Q: The target is a DUF1499 domain-containing protein from Bacillaceae.

Target sequence: MDKVPFKHCPSNKKNCVSTIDLTSYHRISPIPIEESSERVKEKIHVALAHFDQTEVKEETPKYIHAVFSTKFLKFKDDVEFYIDEYNHLLHIRSASRLGYYDFKANRKRIDRFKHLFHSL

Starting minibinder: MSADEIVRFLAEIRKEGRVARLKIEQVEASPGGFGRAERRAELAELRARARAAKREKRRIARRLERLYPGRYERYRRRHM

Structure prediction before any mutation:
Amino acid sequence: MDKVPFKHCPSNKKNCVSTIDLTSYHRISPIPIEESSERVKEKIHVALAHFDQTEVKEETPKYIHAVFSTKFLKFKDDVEFYIDEYNHLLHIRSASRLGYYDFKANRKRIDRFKHLFHSL
Amino acid sequence: MSADEIVRFLAEIRKEGRVARLKIEQVEASPGGFGRAERRAELAELRARARAAKREKRRIARRLERLYPGRYERYRRRHM
């Protein structure tokens, strides 16, 4: 059985959401998947292409790390994806590198990602 | 580059500058005690980015006025 390789969101910050956290301001639901890891990764890449200033930093057979940056000042948010084929779930973590509150920016970004992903 | 494109860049830089100020306020309002060196480093970086936003805004504003005289003043009146 594979373990989801995410760190929990820091308890003192509200600029992080993940599928492995339980607190309401950190928690997001994983995406059910029925396709192979390769097809799921293809869909992730297609969905990410709709976001400006996005770069994939690391990719393994079941894991993708992408960084979103703002255009001019390069504020960065880290988004991690993990494909749990055994449980048929796509796990996600999205967090800002600086500050304590993001006014739901990470949650809103993942909501948009989910809509794009489901359309593929 | 058109005047409208330069104005859009100006608006985006102002928005990012506001985000930097907001993040500074959040860090300054947080409890101290642990991670003081990390907190100090985060503030220094945020302040440097806020200064960079001011510099870039001035650069873009000068470019707008140079290429399209009067357009920066019109922009200011609409957005101030």

A: Every structure and binding outcome here is predicted rather than measured.

Q: How does the binder substitution Q26F alter the interaction?

A: The predicted interaction is diminished, so the start remains the incumbent. Neither glutamine nor phenylalanine at this helix 1 position yields a reliable pose, leaving no contacts to explain why.

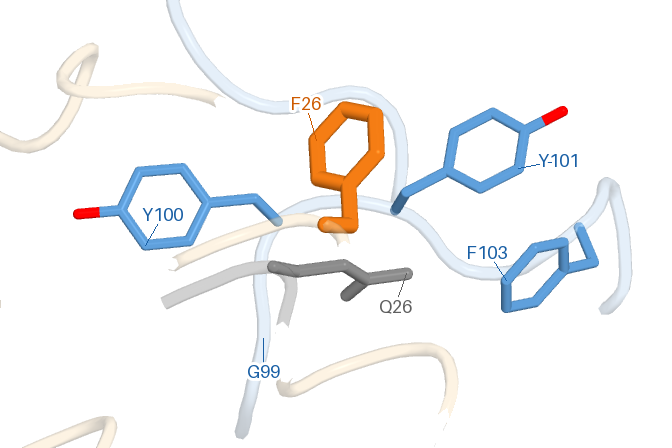
Q26F near target G99, Y100, Y101 and F103, with the old side chain gray, the new one orange and target residues blue. In every panel, a dashed line is a polar contact in that particular model; the text goes by what most predictions agree on, which may be fewer bonds.

Q: With E56I, is binding tightened or loosened?

A: Greatly tightened, the prediction suggests, and this becomes the incumbent. The binder now takes a definite pose, with I56 in helix 2 against target F72. A hydrophobic side chain probably suits that ring better than a charged one.

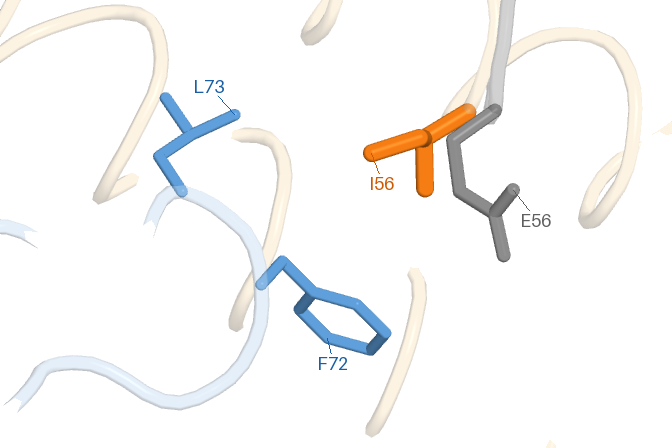
E56I beside target F72 and L73.

Q: Would E16V help or hurt?

A: Hurt badly, as modelled. E16 in helix 1 hydrogen-bonds to target T70 and the backbone of K71, F72 and L73. Valine's side chain cannot make those bonds, which likely explains why no dependable pose remains.

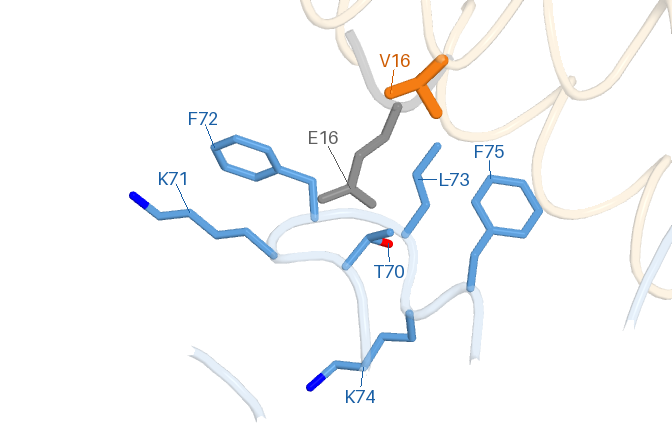
E16V with target residues T70 through F75.

Q: What does A20R+S30T+I60P do to the interaction?

A: It is predicted to be greatly diminished. R20 in helix 1 still meets target F75, and T30 in the loop still meets target Y100, but position 60 loses target F72. Proline may also disrupt helix 2, though no single substitution can be blamed.

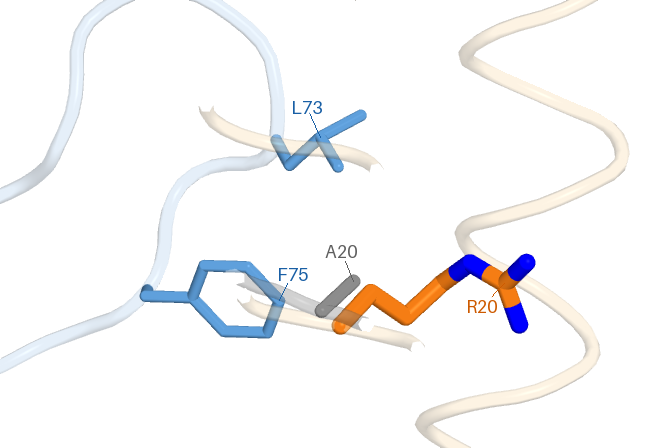
A20R beside target L73 and F75.

Q: Does A53I tighten or loosen binding?

A: It loosens predicted binding sharply. Both alanine and isoleucine rest against target L73 from helix 2, and new contacts even appear elsewhere, so the contacts don't explain the drop. Perhaps the site has little room for bulk.

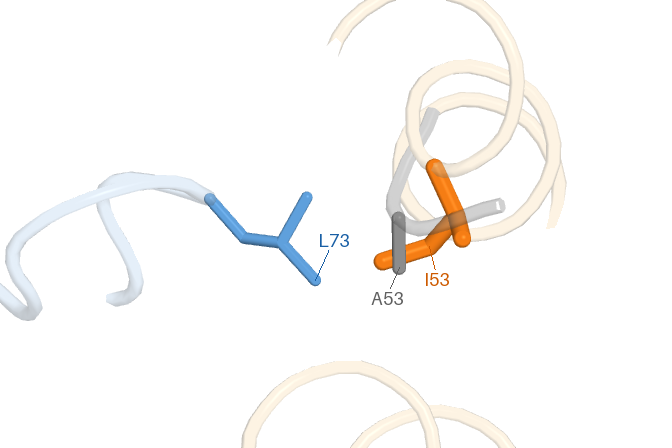
A53I next to target L73.

Q: Would E16W help or hurt?

A: Hurt severely, by the prediction. As with valine, the binder has no reliable placement. A large ring apparently cannot replace glutamate's hydrogen bonds to target T70 and the neighboring backbone.

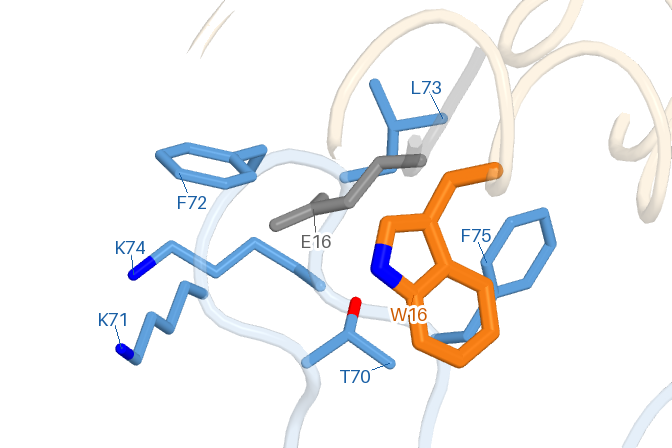
E16W with target residues T70 through F75.

Q: How does F9M alter the interaction?

A: It leaves the computed interaction about the same, and the incumbent stands. Methionine in helix 1 keeps phenylalanine's contact with target F72 but drops the one with K71, suggesting that the ring is dispensable.

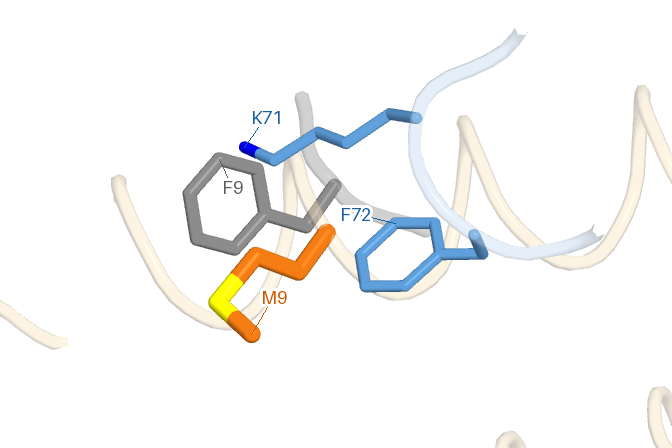
F9M beside target K71 and F72.

Q: With F9D+G33A+R49K, is binding tighter or looser?

A: Tighter, as modelled, and all three join E56I in the incumbent. D9 forms a salt bridge with target K71 while still touching F72. In the loop, where glycine has no steady partner, A33 meets target Y100 and hydrogen-bonds through its backbone to target N12. K49 in helix 2 keeps arginine's contacts with the target's F75 and L73 backbone, and adds L98. Any of these could contribute.

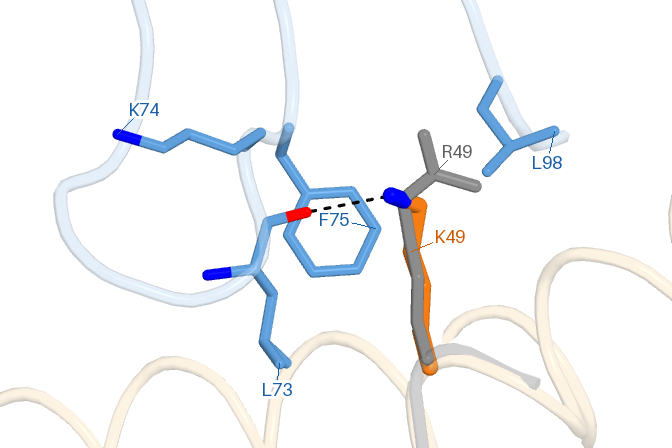
R49K among target L73, K74, F75 and L98.

Q: Would I13Y+S30A+E38D help or hurt?

A: Hurt, the prediction says. Position 13 in helix 1 keeps target F72 but loses L73, and the shorter D38 in helix 2 gives up a salt bridge to target K13, as does binder E42. A30 sits closer against target Y100, but the losses seem to outweigh the gains.

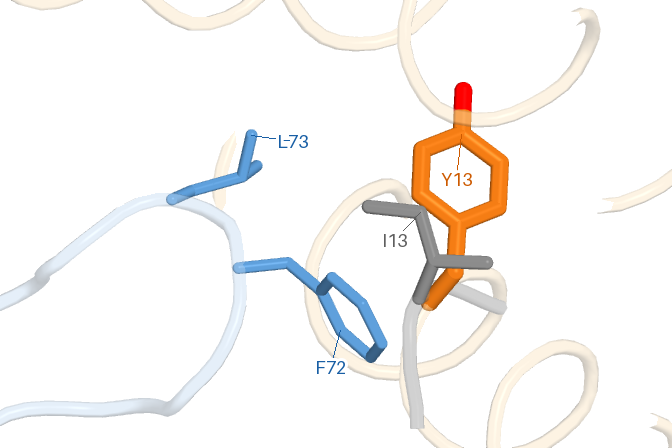
I13Y beside target F72 and L73.

Q: How does L46A change the interaction?

A: The modelled interaction is diminished. Leucine in helix 2 lies against target F75 and L98, whereas alanine only grazes L98. New contacts from binder K23 and Q26 apparently cannot repay the lost hydrophobic packing.

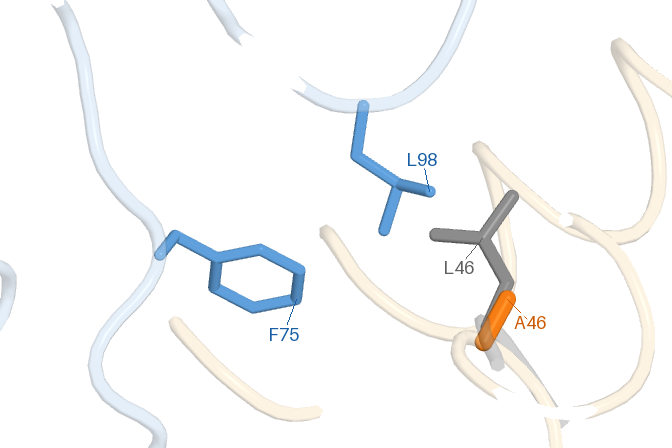
L46A with target F75 and L98.

Q: Does E12L+A20E+A33M tighten or loosen binding?

A: It loosens predicted binding greatly, and the pose shifts. All three positions lose their target partners: F72 for position 12 in helix 1, F75 for 20, and N12 and Y100 for 33. Binder E16 also loses its bond to target T70. This round cannot separate the causes.

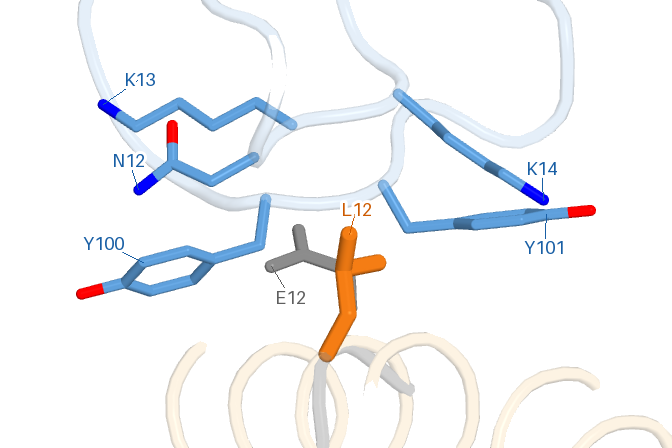
E12L, with the old binder laid onto the new pose and target N12, K13, K14, Y100 and Y101 drawn.

Q: Would E42Q+I60L+R74E help or hurt?

A: Neither, really, in the prediction, so the incumbent stays. Q42 in helix 2 loses the salt bridge to target K13 but still holds target L98 and the G99 backbone. L60 only brushes target F72, and position 74 in helix 3 has no steady contact either way. That salt bridge seems expendable.

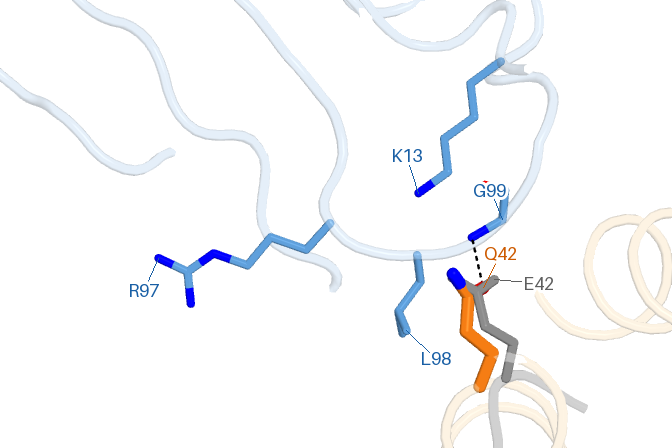
E42Q among target K13, R97, L98 and G99.

Q: What does G17W do to the interaction?

A: It leaves the predicted interaction essentially unaltered and is not carried forward. Glycine and tryptophan alike only skim target L73 from helix 1, so the added bulk probably finds little to grip.

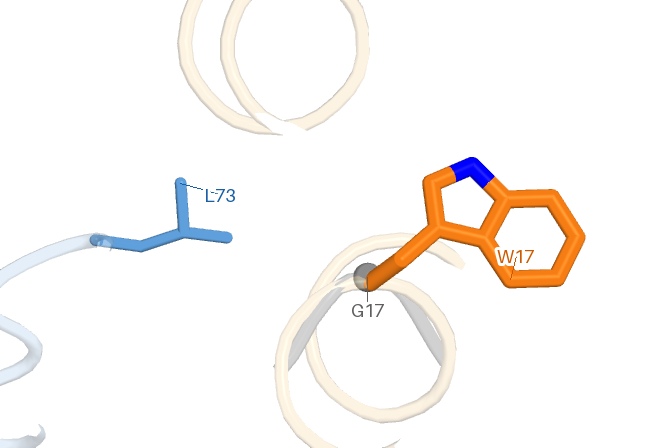
G17W next to target L73.

Q: With A53T, is binding tightened or loosened?

A: Seemingly neither, as computed, and alanine stays. Threonine touches target L73 more lightly than alanine does. It is smaller than isoleucine, which may be why it is tolerated.

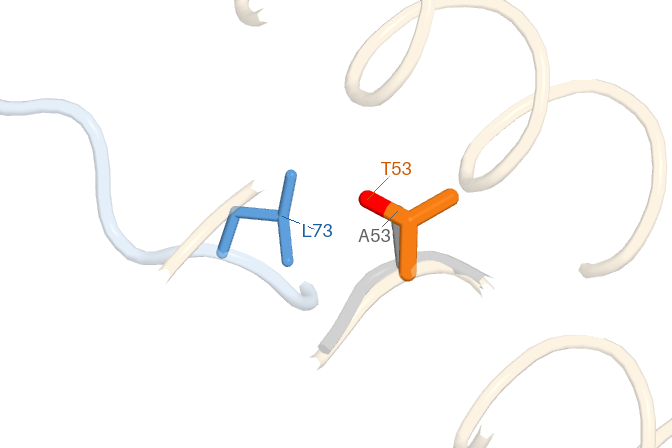
A53T next to target L73.

Q: Would S30H help or hurt?

A: Help, by the prediction, and it enters the incumbent. Serine hardly reaches target Y100, while histidine lies against it, plausibly because a ring offers tyrosine more surface. Binder Q26 also gains packing with target Y100, and binder V27 and F34 with target G99, although the salt bridge from binder E42 to target K13 goes.

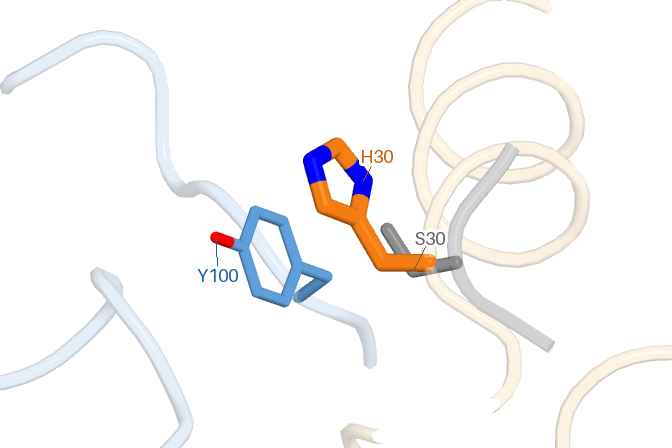
S30H beside target Y100.

Q: How does A53G alter the interaction?

A: The modelled interaction is about unchanged, so the incumbent holds. Glycine gives up most of alanine's contact with target L73. Taken with threonine and isoleucine, this suggests that staying small matters more here than packing closely.

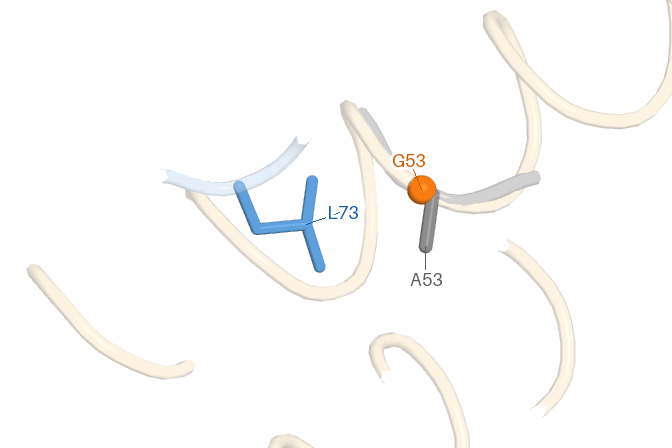
A53G next to target L73.

Q: With F34I+E45R+K49R, is binding tighter or looser?

A: Much looser, as predicted. F34 in the binder's loop nestles against target K13, G99 and Y100, whereas isoleucine only grazes N12, K13 and Y100. In helix 2, R45 still meets target L98 and R49 keeps lysine's partners. Lost loop packing is a plausible cause, but the arginines may share the blame.

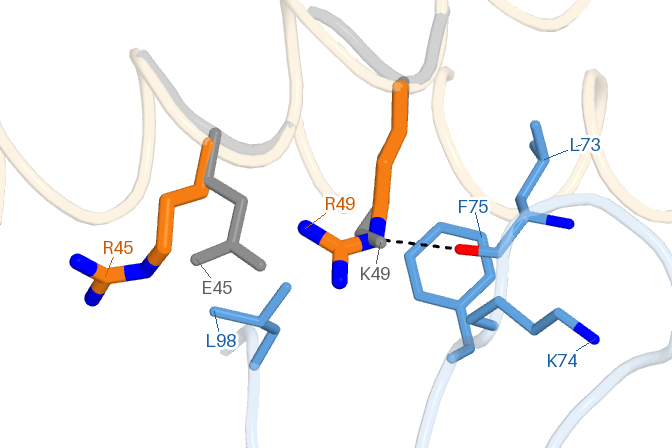
K49R and E45R with target L73, K74, F75 and L98.

Q: Would E16S+H30W+A33S help or hurt?

A: Hurt a great deal, as modelled. S16 touches target L73 but makes none of glutamate's hydrogen bonds. W30 stays against target Y100, while S33 loses the backbone bond to target N12. The earlier rounds at position 16 make it the leading suspect, though it is not isolated here.

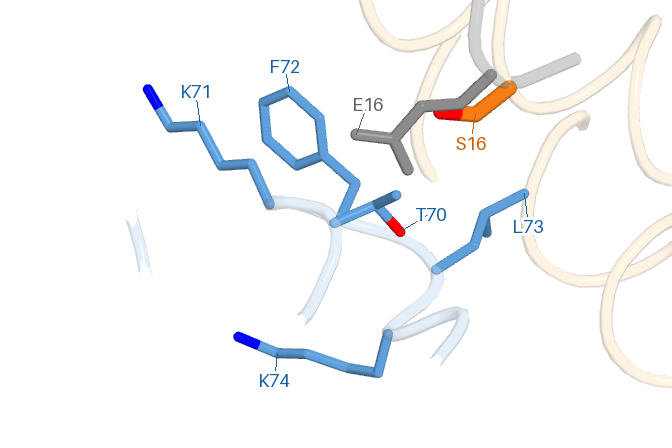
E16S with target residues T70 through K74.

Q: Which design comes out best overall?

A: The one carrying F9D+S30H+G33A+R49K+E56I, which has a confidently modelled interface and is predicted to bind far better than the start.

Its sequence: MSADEIVRDLAEIRKEGRVARLKIEQVEAHPGAFGRAERRAELAELRAKARAAKRIKRRIARRLERLYPGRYERYRRRHM

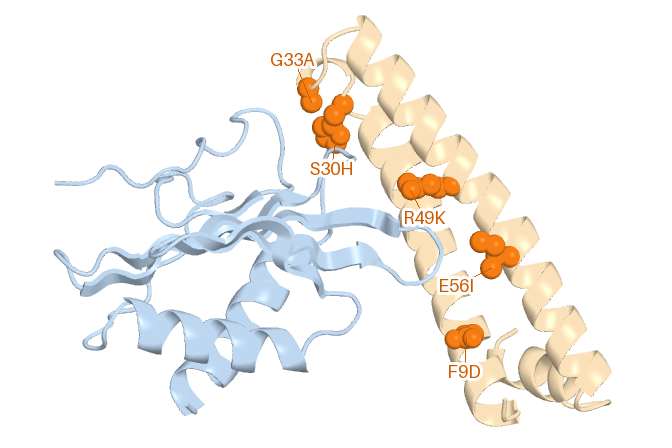
The whole final complex, with the target pale blue, the binder pale orange and side chains that differ from the start as orange spheres.

Q: What does this target want from a binder?

A: The predictions favor hydrophobic cover for the target's F72, L73, F75 and L98, together with a polar anchor. Single substitutions make the clearest case for four binder residues: isoleucine at 56 against target F72, leucine at 46 against target F75 and L98, histidine at 30 against target Y100, and glutamate at 16 bonded to target T70 and the adjoining loop backbone. Binder D9, I13, A33, F34, E38 and K49 also look useful, though their support comes only from combined substitutions.

The predictions tolerate methionine at binder position 9, tryptophan at 17 and small residues at 53. They disfavor replacing E16, an acid at 56, trimming L46 to alanine, isoleucine at 53 and, in the starting design, phenylalanine at 26. Less certainly, they argue against proline at 60 and a charged side chain at 20, next to target F75.